# Tuning a minibinder against acyl carrier protein

The target is the acyl carrier protein of *Fructilactobacillus fructivorans*. Its site is a mostly helical surface where a hydrophobic patch is bordered by acidic side chains.

Target sequence: MDREIVFKKVAEITSNRFKVPVDKVTDDLNFTNDLGADFIDMAGFIVELEDEFGDVFTSENTENISDVSDLVDVIIRDTDPKSKKHISKK

Starting binder, 94 residues: PSPAMRAVAEQAEQIYNLLSENREYIVESAKKLPKEDREAFDRVYALVGERENADRYVDYLAKEGSEEEIQEQKQLLFHVLLNIVRILREKAAQ

Computed backbone of the complex, before any changes:
Amino acid sequence: MDREIVFKKVAEITSNRFKVPVDKVTDDLNFTNDLGADFIDMAGFIVELEDEFGDVFTSENTENISDVSDLVDVIIRDTDPKSKKHISKK
Amino acid sequence: PSPAMRAVAEQAEQIYNLLSENREYIVESAKKLPKEDREAFDRVYALVGERENADRYVDYLAKEGSEEEIQEQKQLLFHVLLNIVRILREKAAQ
């Protein structure tokens, strides 16, 4: 998936959920430091993102998400062909 | 305390608070989770579902937990927190 498309979708969801103008949502926007998000806020945000992007988040890949770029990178990385092989073979 | 231990303590408190506010709904809804998620929920519920248990759990990990154990608990707690939030989001949509 193209990074610009993912970023725009993430920015829209961030803007709506945290009540910030979408043009203020940058790659460097930090959820805790800039938006005051706690773990409940982040959990709710991740669940909303799963509605948009599917089951891309695990406990392991979410524990170190700090800013918007971290989040976009997780989403883009999950669309890698290697990730699809994990699902198709057991 | 380490950053991971602070995260465990915060997550344990948040899970306890959510359960205190919506206990019956969350517990009944958790029965509908896939087996692995329900088992994770049940483990966390036993640890932090009651105030005294949550305090004992956090104190034990802070005093006795290895860094590896604390990281594993941090991940377990967040996994269950995600499922509780999914449950509560579904309730709010009704």
């Amino acid at each position: 998936m193209d990074r610009e498309i993912v970023f725009k979708k993430v920015a829209e969801i961030t803007s709506n959920r945290f009540k910030v103008p979408v043009d203020k949502v940058t790659d460097d926007l930090n959820f805790t430091n800039d938006l005051g998000a706690d773990f409940i806020d982040m959990a709710g945000f991740i669940v909303e993102l799963e509605d948009e992007f599917g089951d891309v988040f695990t406990s392991e890949n979410t524990e170190n998400i700090s800013d918007v770029s971290d989040l976009v990178d997780v989403i883009i990385r999950d669309t890698d062909p290697k990730s699809k092989k994990h699902i198709s073979k057991k | 305390p380490s950053p991971a231990m602070r995260a465990v303590a915060e997550q344990a408190e948040q899970i306890y608070n959510l359960l205190s506010e919506n206990r019956e709904y969350i517990v009944e809804s958790a029965k509908k989770l896939p087996k692995e998620d329900r088992e994770a929920f049940d483990r966390v519920y036993a640890l932090v579902g009651e105030r005294e248990n949550a305090d004992r759990y956090v104190d034990y990990l802070a005093k006795e937990g290895s860094e590896e154990e604390i990281q594993e608990q941090k991940q377990l707690l967040f996994h269950v927190l995600l499922n509780i939030v999914r449950i509560l989001r579904e309730k709010a949509a009704q």

The patch includes target F39, I40, A43, I46 and V47, with D38, E48, E50, D51, S59 and E63 around it. The binder sets helix 1 against target F39 and I40, and lays helix 5 across the patch and its rim.

Every structure and binding outcome here is computed, and none has been measured. Each variant is built from and compared with the current lead, which at first is the starting design. All mutations are in the binder.

## F78L

Q: What happens when leucine replaces F78 in binder helix 5?

A: F78L ranks about the same and is not kept. The phenylalanine rests on target F39, A43 and I46, whereas leucine meets S59 and E63. Binder L81 loses target F39, but binder Q75 gains a hydrogen bond to target S59, so gains and losses may cancel.

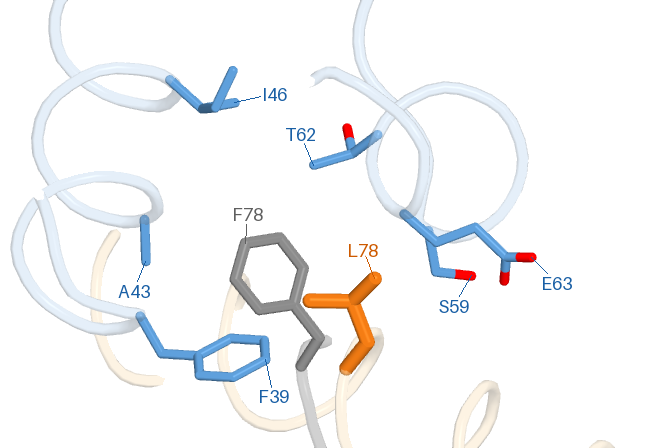
F78L is shown with the old side chain in gray, the new one in orange, and target residues including F39, A43, I46, S59 and E63 in blue. The close-ups each come from a single predicted structure, whose polar contacts are dashed; some don't hold up in repeat predictions, and the text doesn't count them.

## Q14V, K74N and V85H

Q: How does Q14V in helix 1 fare with K74N and V85H in helix 5?

A: The variant ranks lower and is dropped. In the current lead, binder Q14 hydrogen-bonds to target D38 and the I40 backbone, binder K74 grazes target E63, and binder V85 sits on target A43. The variant cannot be placed reliably. Lost hydrogen bonds or crowding by histidine are plausible causes, but neither is isolated.

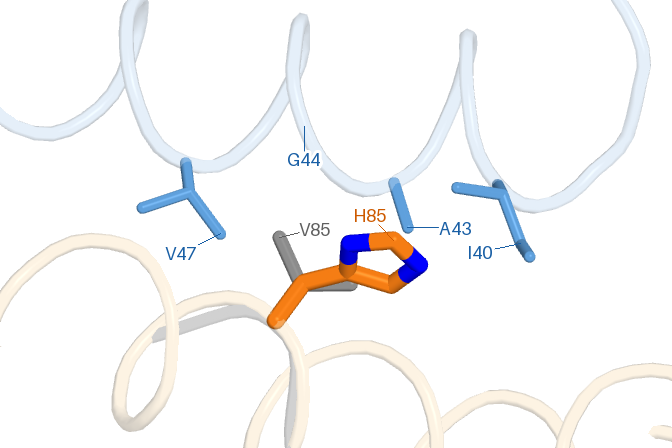
V85H is overlaid on the earlier design's pose, beside target I40, A43, G44 and V47.

## Q11M

Q: What does methionine do at position 11 of helix 1?

A: Q11M is computed to be favorable and becomes the current lead. Both side chains lie against target F39, but flexible, nonpolar methionine probably suits an aromatic ring better than a polar amide does. Binder Q75 also gains packing against target E63.

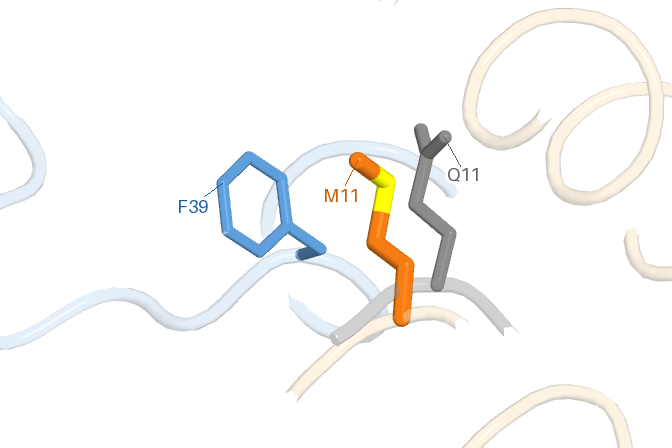
Q11M appears beside target F39.

## R6Q

Q: Does the charge of binder R6, in helix 1, matter?

A: R6Q leaves the ranking essentially unchanged and is not carried forward. Neither side chain makes lasting contact with the target.

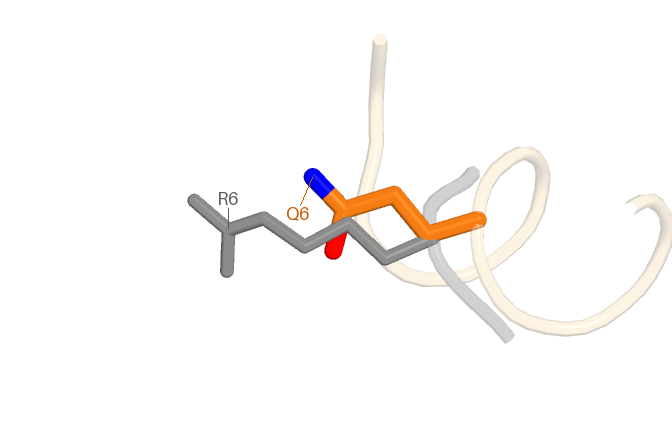
R6Q is shown with no target residue near enough to draw.

## A7V, F78L and R89Q

Q: What follows when A7V in helix 1 joins F78L and R89Q in helix 5?

A: The modelled interaction gets weaker, and the current lead stays. The binder shifts on the target. Its residue 7 leaves target F39, and its residue 78 moves from target F39, I46 and T62 to T58 and S59. Binder residue 89 trades a salt bridge with target D51 for a hydrogen bond to target R17.

Binder M11 also loses target F39, and binder Q14 loses its hydrogen bond to target D38. New contacts, including a salt bridge from binder K74 to target E63, apparently cannot offset the retreat from F39. No single mutation can be blamed.

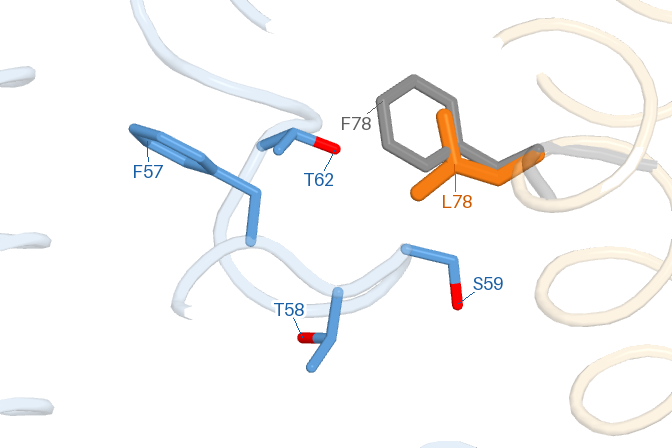
F78L is shown near target F57, T58, S59 and T62, with the earlier binder overlaid on the variant's pose.

## L82I

Q: How does isoleucine compare with binder L82 in helix 5?

A: L82I ranks higher and joins Q11M in the current lead. Both isomers touch target A43 and I46. With isoleucine, binder F78 also reaches target M42 and binder R89 hydrogen-bonds to the backbone of target V47, although binder V85 loses V47. Branching closer to the backbone may seat the helix better while preserving its hydrophobic character.

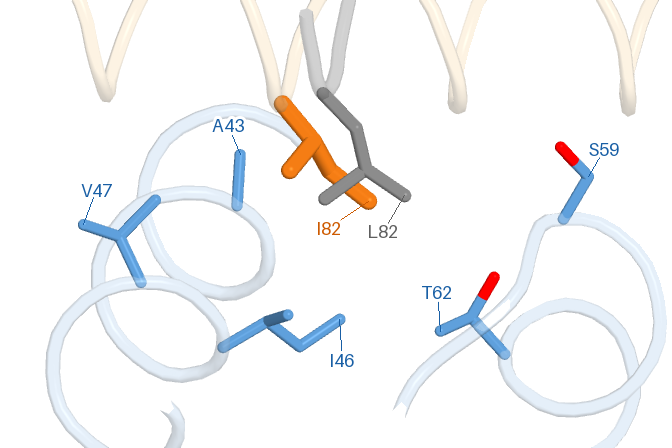
L82I is drawn with target A43, I46, V47, S59 and T62.

## A54K

Q: What does a lysine do at position 54 of helix 4?

A: A54K is computed to be roughly neutral, so the current lead stands. Neither residue steadily touches the target, and the added charge is probably too remote to benefit from the acidic site.

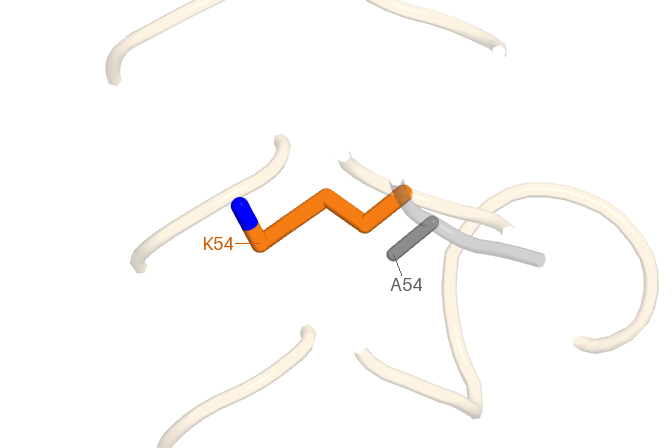
A54K appears with no target residue in drawing range.

## P1S, A54K and Q75R

Q: How do P1S at the N-terminus, A54K in helix 4 and Q75R in helix 5 fare together?

A: This variant is superior by the score, and all three mutations enter the current lead. Binder R75 still lies against target S59 and E63, but exchanges glutamine's hydrogen bond to the S59 backbone for a salt bridge with E63. Binder positions 1 and 54 have no stable target contact, and A54K alone is neutral. The new charge pair is therefore the likeliest explanation, though Q75R is not tested alone.

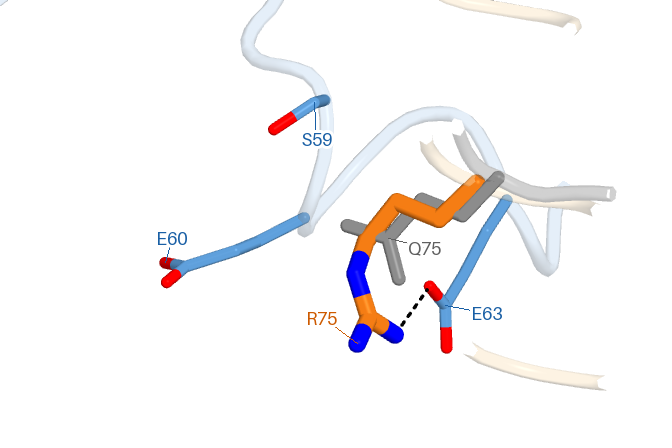
Q75R is shown beside target S59, E60 and E63.

## F78Q, L81I and R86D

Q: What is the effect of combining F78Q, L81I and R86D along helix 5?

A: The variant ranks far lower and is discarded. In the current lead, binder F78 and L81 cover the patch around target F39 and A43, while binder R86 forms a salt bridge with target E50. No dependable arrangement is predicted for the variant. Glutamine brings polarity to the patch, isoleucine changes the packing shape, and aspartate could repel E50. Any of these may contribute.

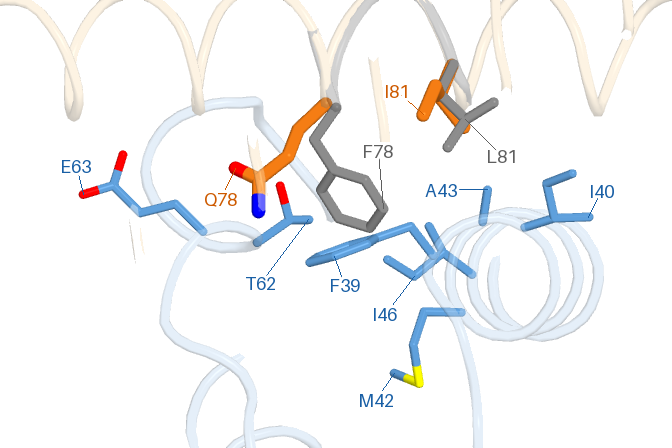
F78Q and L81I are overlaid on the earlier design's pose, near target residues including F39, I40, M42, A43 and I46.

## R89E

Q: What happens when the charge at position 89 of helix 5 is reversed?

A: R89E ranks about level with the current lead and is not adopted. Arginine touches target V47 and pairs with target D51, while glutamate pairs with target R17 instead. This edge of the site offers a partner for either charge, so one salt bridge seems to replace the other.

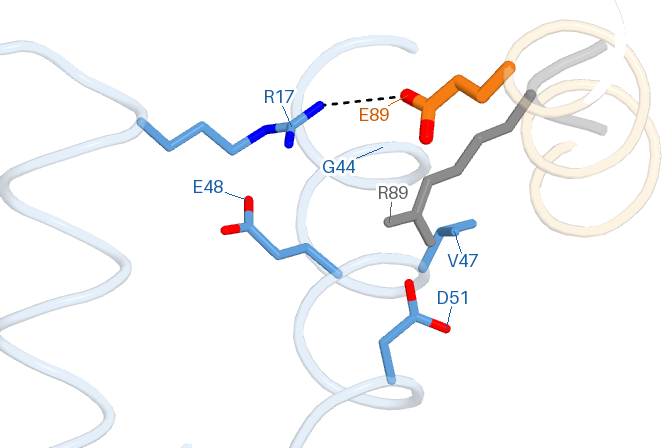
R89E is drawn with target R17, G44, V47, E48 and D51.

## A7F, L18M and D37Q

Q: How do A7F and L18M in helix 1 fare with D37Q in helix 3?

A: Together they are computed to be highly unfavorable, and none is kept. Binder A7 touches target F39, but the much larger phenylalanine finds no steady contact. Binder residue 18 only brushes target I40 in either form, and binder residue 37 stays off the interface. A close approach of like charges, binder E10 and target D38, also disappears. Poor fit at position 7 is possible, but the contacts do not explain so large a drop.

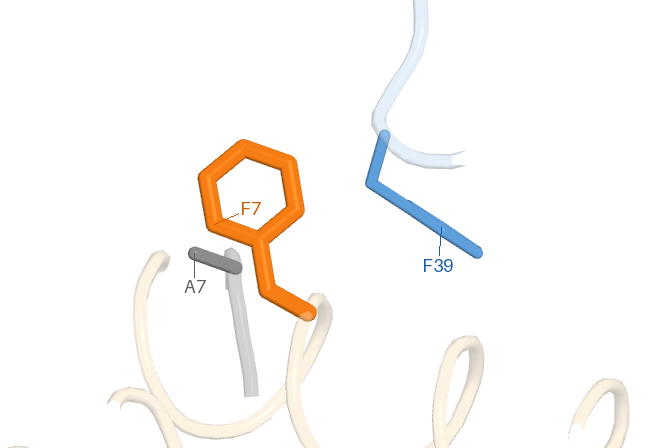
A7F is shown with target F39.

## R86K

Q: How does lysine compare with binder R86 in helix 5?

A: With R86K the modelled interaction is about as strong, and the current lead keeps arginine. Lysine preserves both the packing against target V47 and the salt bridge with target E50, although binder H79 loses target S59. Either long, positive side chain appears to serve.

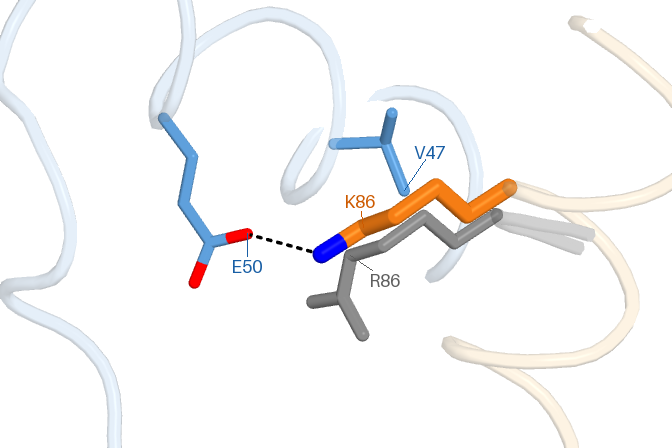
R86K appears beside target V47 and E50.

## Q73H

Q: What does histidine change at position 73 of helix 5?

A: Q73H hardly moves the ranking and is set aside. Although this helix carries much of the interface, neither side chain at this position engages the target consistently.

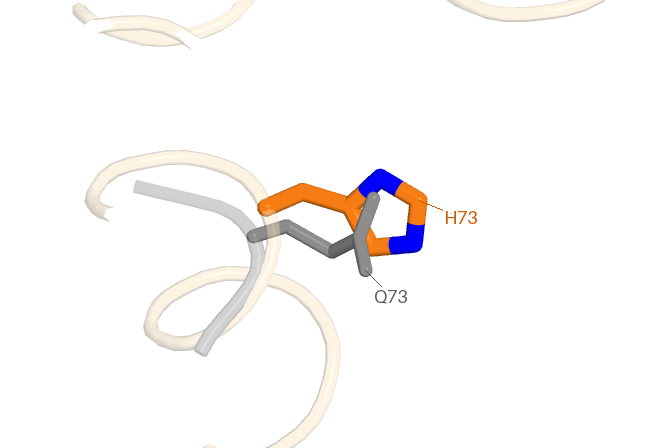
Q73H is shown with no target residue close enough to include.

## Q14F

Q: What does an aromatic ring do at position 14 of helix 1?

A: Q14F is inferior by the score and is rejected. Glutamine rests against target I40 in the current lead. Phenylalanine touches target D38, F39 and I40, but binder L81 loses its contact with I40. The ring may disturb neighboring packing, and it is a poor partner for charged D38. Touching more of the target need not mean fitting it better.

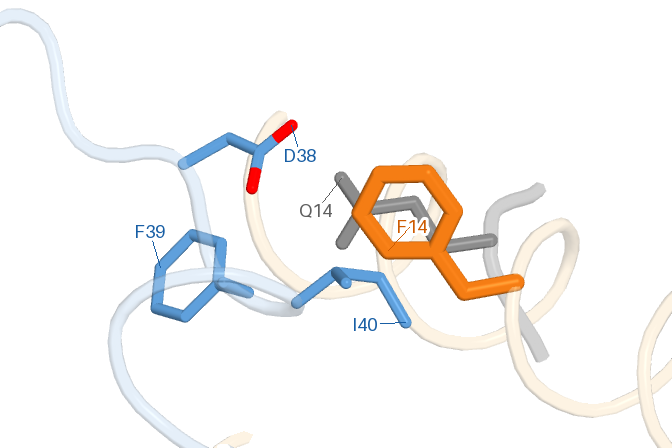
Q14F is drawn with target D38, F39 and I40.

## N83L

Q: Does a hydrophobic residue at position 83 of helix 5 make a difference?

A: N83L is comparable by the score, so the current lead is retained. Despite lying next to binder I82, neither asparagine nor leucine holds a target contact, so the added nonpolar surface presumably has nothing to cover.

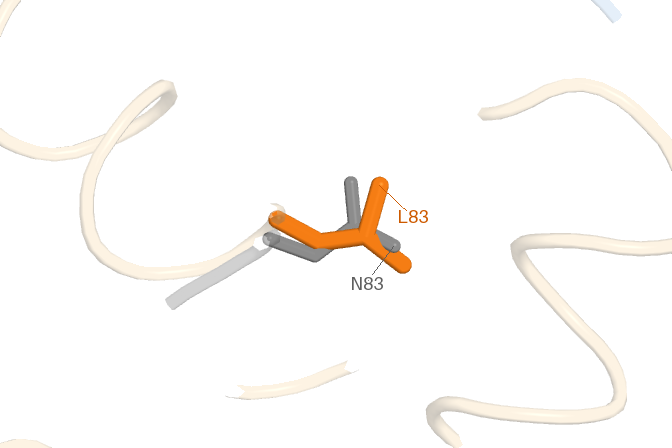
N83L appears without target residues, as none is near enough to draw.

## D37A

Q: What happens when binder D37, in helix 3, loses its charge?

A: D37A has little computed effect and is not retained. Neither aspartate nor alanine makes a persistent contact with the target.

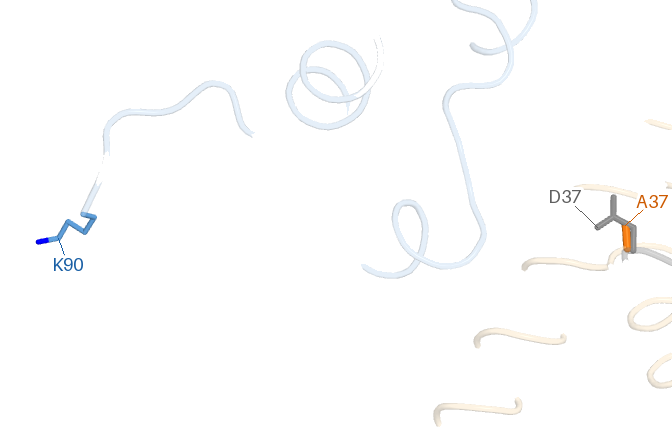
D37A is shown with target K90.

## L81R

Q: How does arginine fare at position 81 of helix 5?

A: L81R ranks far lower, and leucine stays. Binder L81 nestles against target F39, I40 and A43, whereas the variant has no trustworthy predicted placement. A long, charged side chain would probably crowd this nonpolar spot and pay a penalty for shedding water.

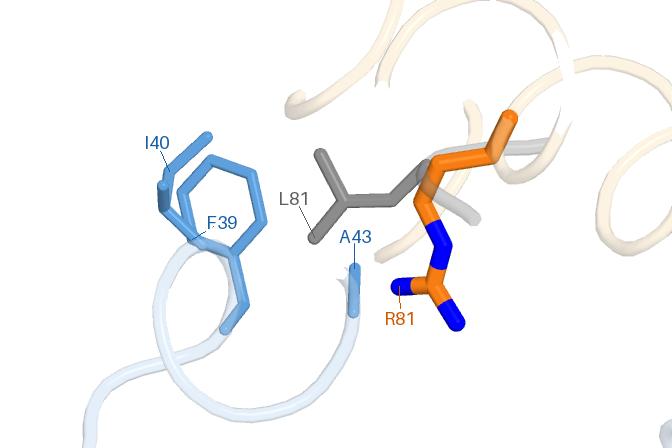
L81R is overlaid on the earlier design's pose, beside target F39, I40 and A43.

## L81A

Q: What does alanine do at the same position?

A: The modelled interaction gets weaker with L81A, which is not kept. Alanine loses leucine's contact with target F39 and only skims I40 and A43. Binder E10 also loses target F39 and binder F78 loses target I46, though binder V85 gains target V47. Together with L81R, this suggests that the position needs both nonpolar character and enough bulk to fill the space.

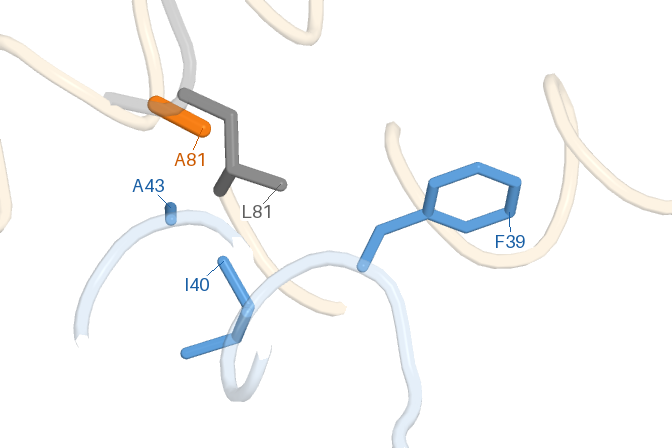
L81A is drawn with target F39, I40 and A43.

## The final design

The best design overall carries P1S, Q11M, A54K, Q75R and L82I. It ranks far higher than the starting design, and its interface is predicted with confidence.

Final sequence: SSPAMRAVAEMAEQIYNLLSENREYIVESAKKLPKEDREAFDRVYALVGERENKDRYVDYLAKEGSEEEIQEQKRLLFHVLINIVRILREKAAQ

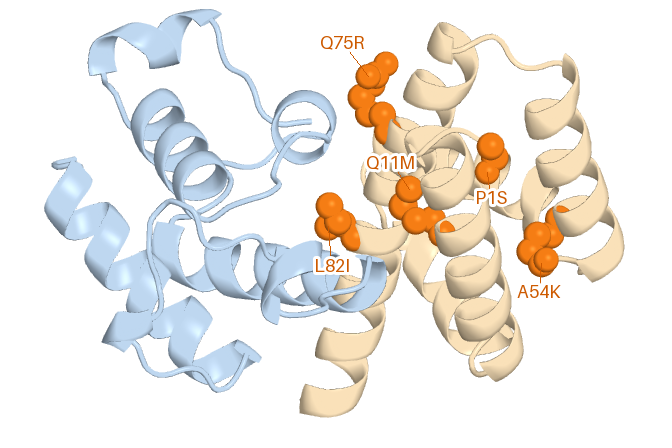
The whole final complex shows the target in pale blue and the binder in pale orange, with side chains that differ from the start as orange spheres.

## What this target wants from a binder

The predictions favor a well-fitted hydrophobic center. Binder L81 covers target F39, I40 and A43, and isoleucine is preferred to leucine at binder position 82, over target A43 and I46. Binder F78 and V85 complete this surface, although leucine is tolerated at 78 in the starting design. On helix 1, the favored arrangement puts methionine at 11 and a small alanine at 7 against target F39, with glutamine at 14 beside target I40.

At the rim, the predictions favor complementary charges: arginine at binder position 75 for target E63, and arginine or lysine at 86 for target E50. Binder position 89 accepts either arginine, pairing with target D51, or glutamate, pairing with target R17.

The clearest things to avoid are arginine or alanine at binder position 81 and phenylalanine at 14. Combinations that pull the binder off target F39 or put polar residues over the patch also rank lower, though their individual mutations cannot be separated. Single mutations away from the interface bring no clear predicted gain.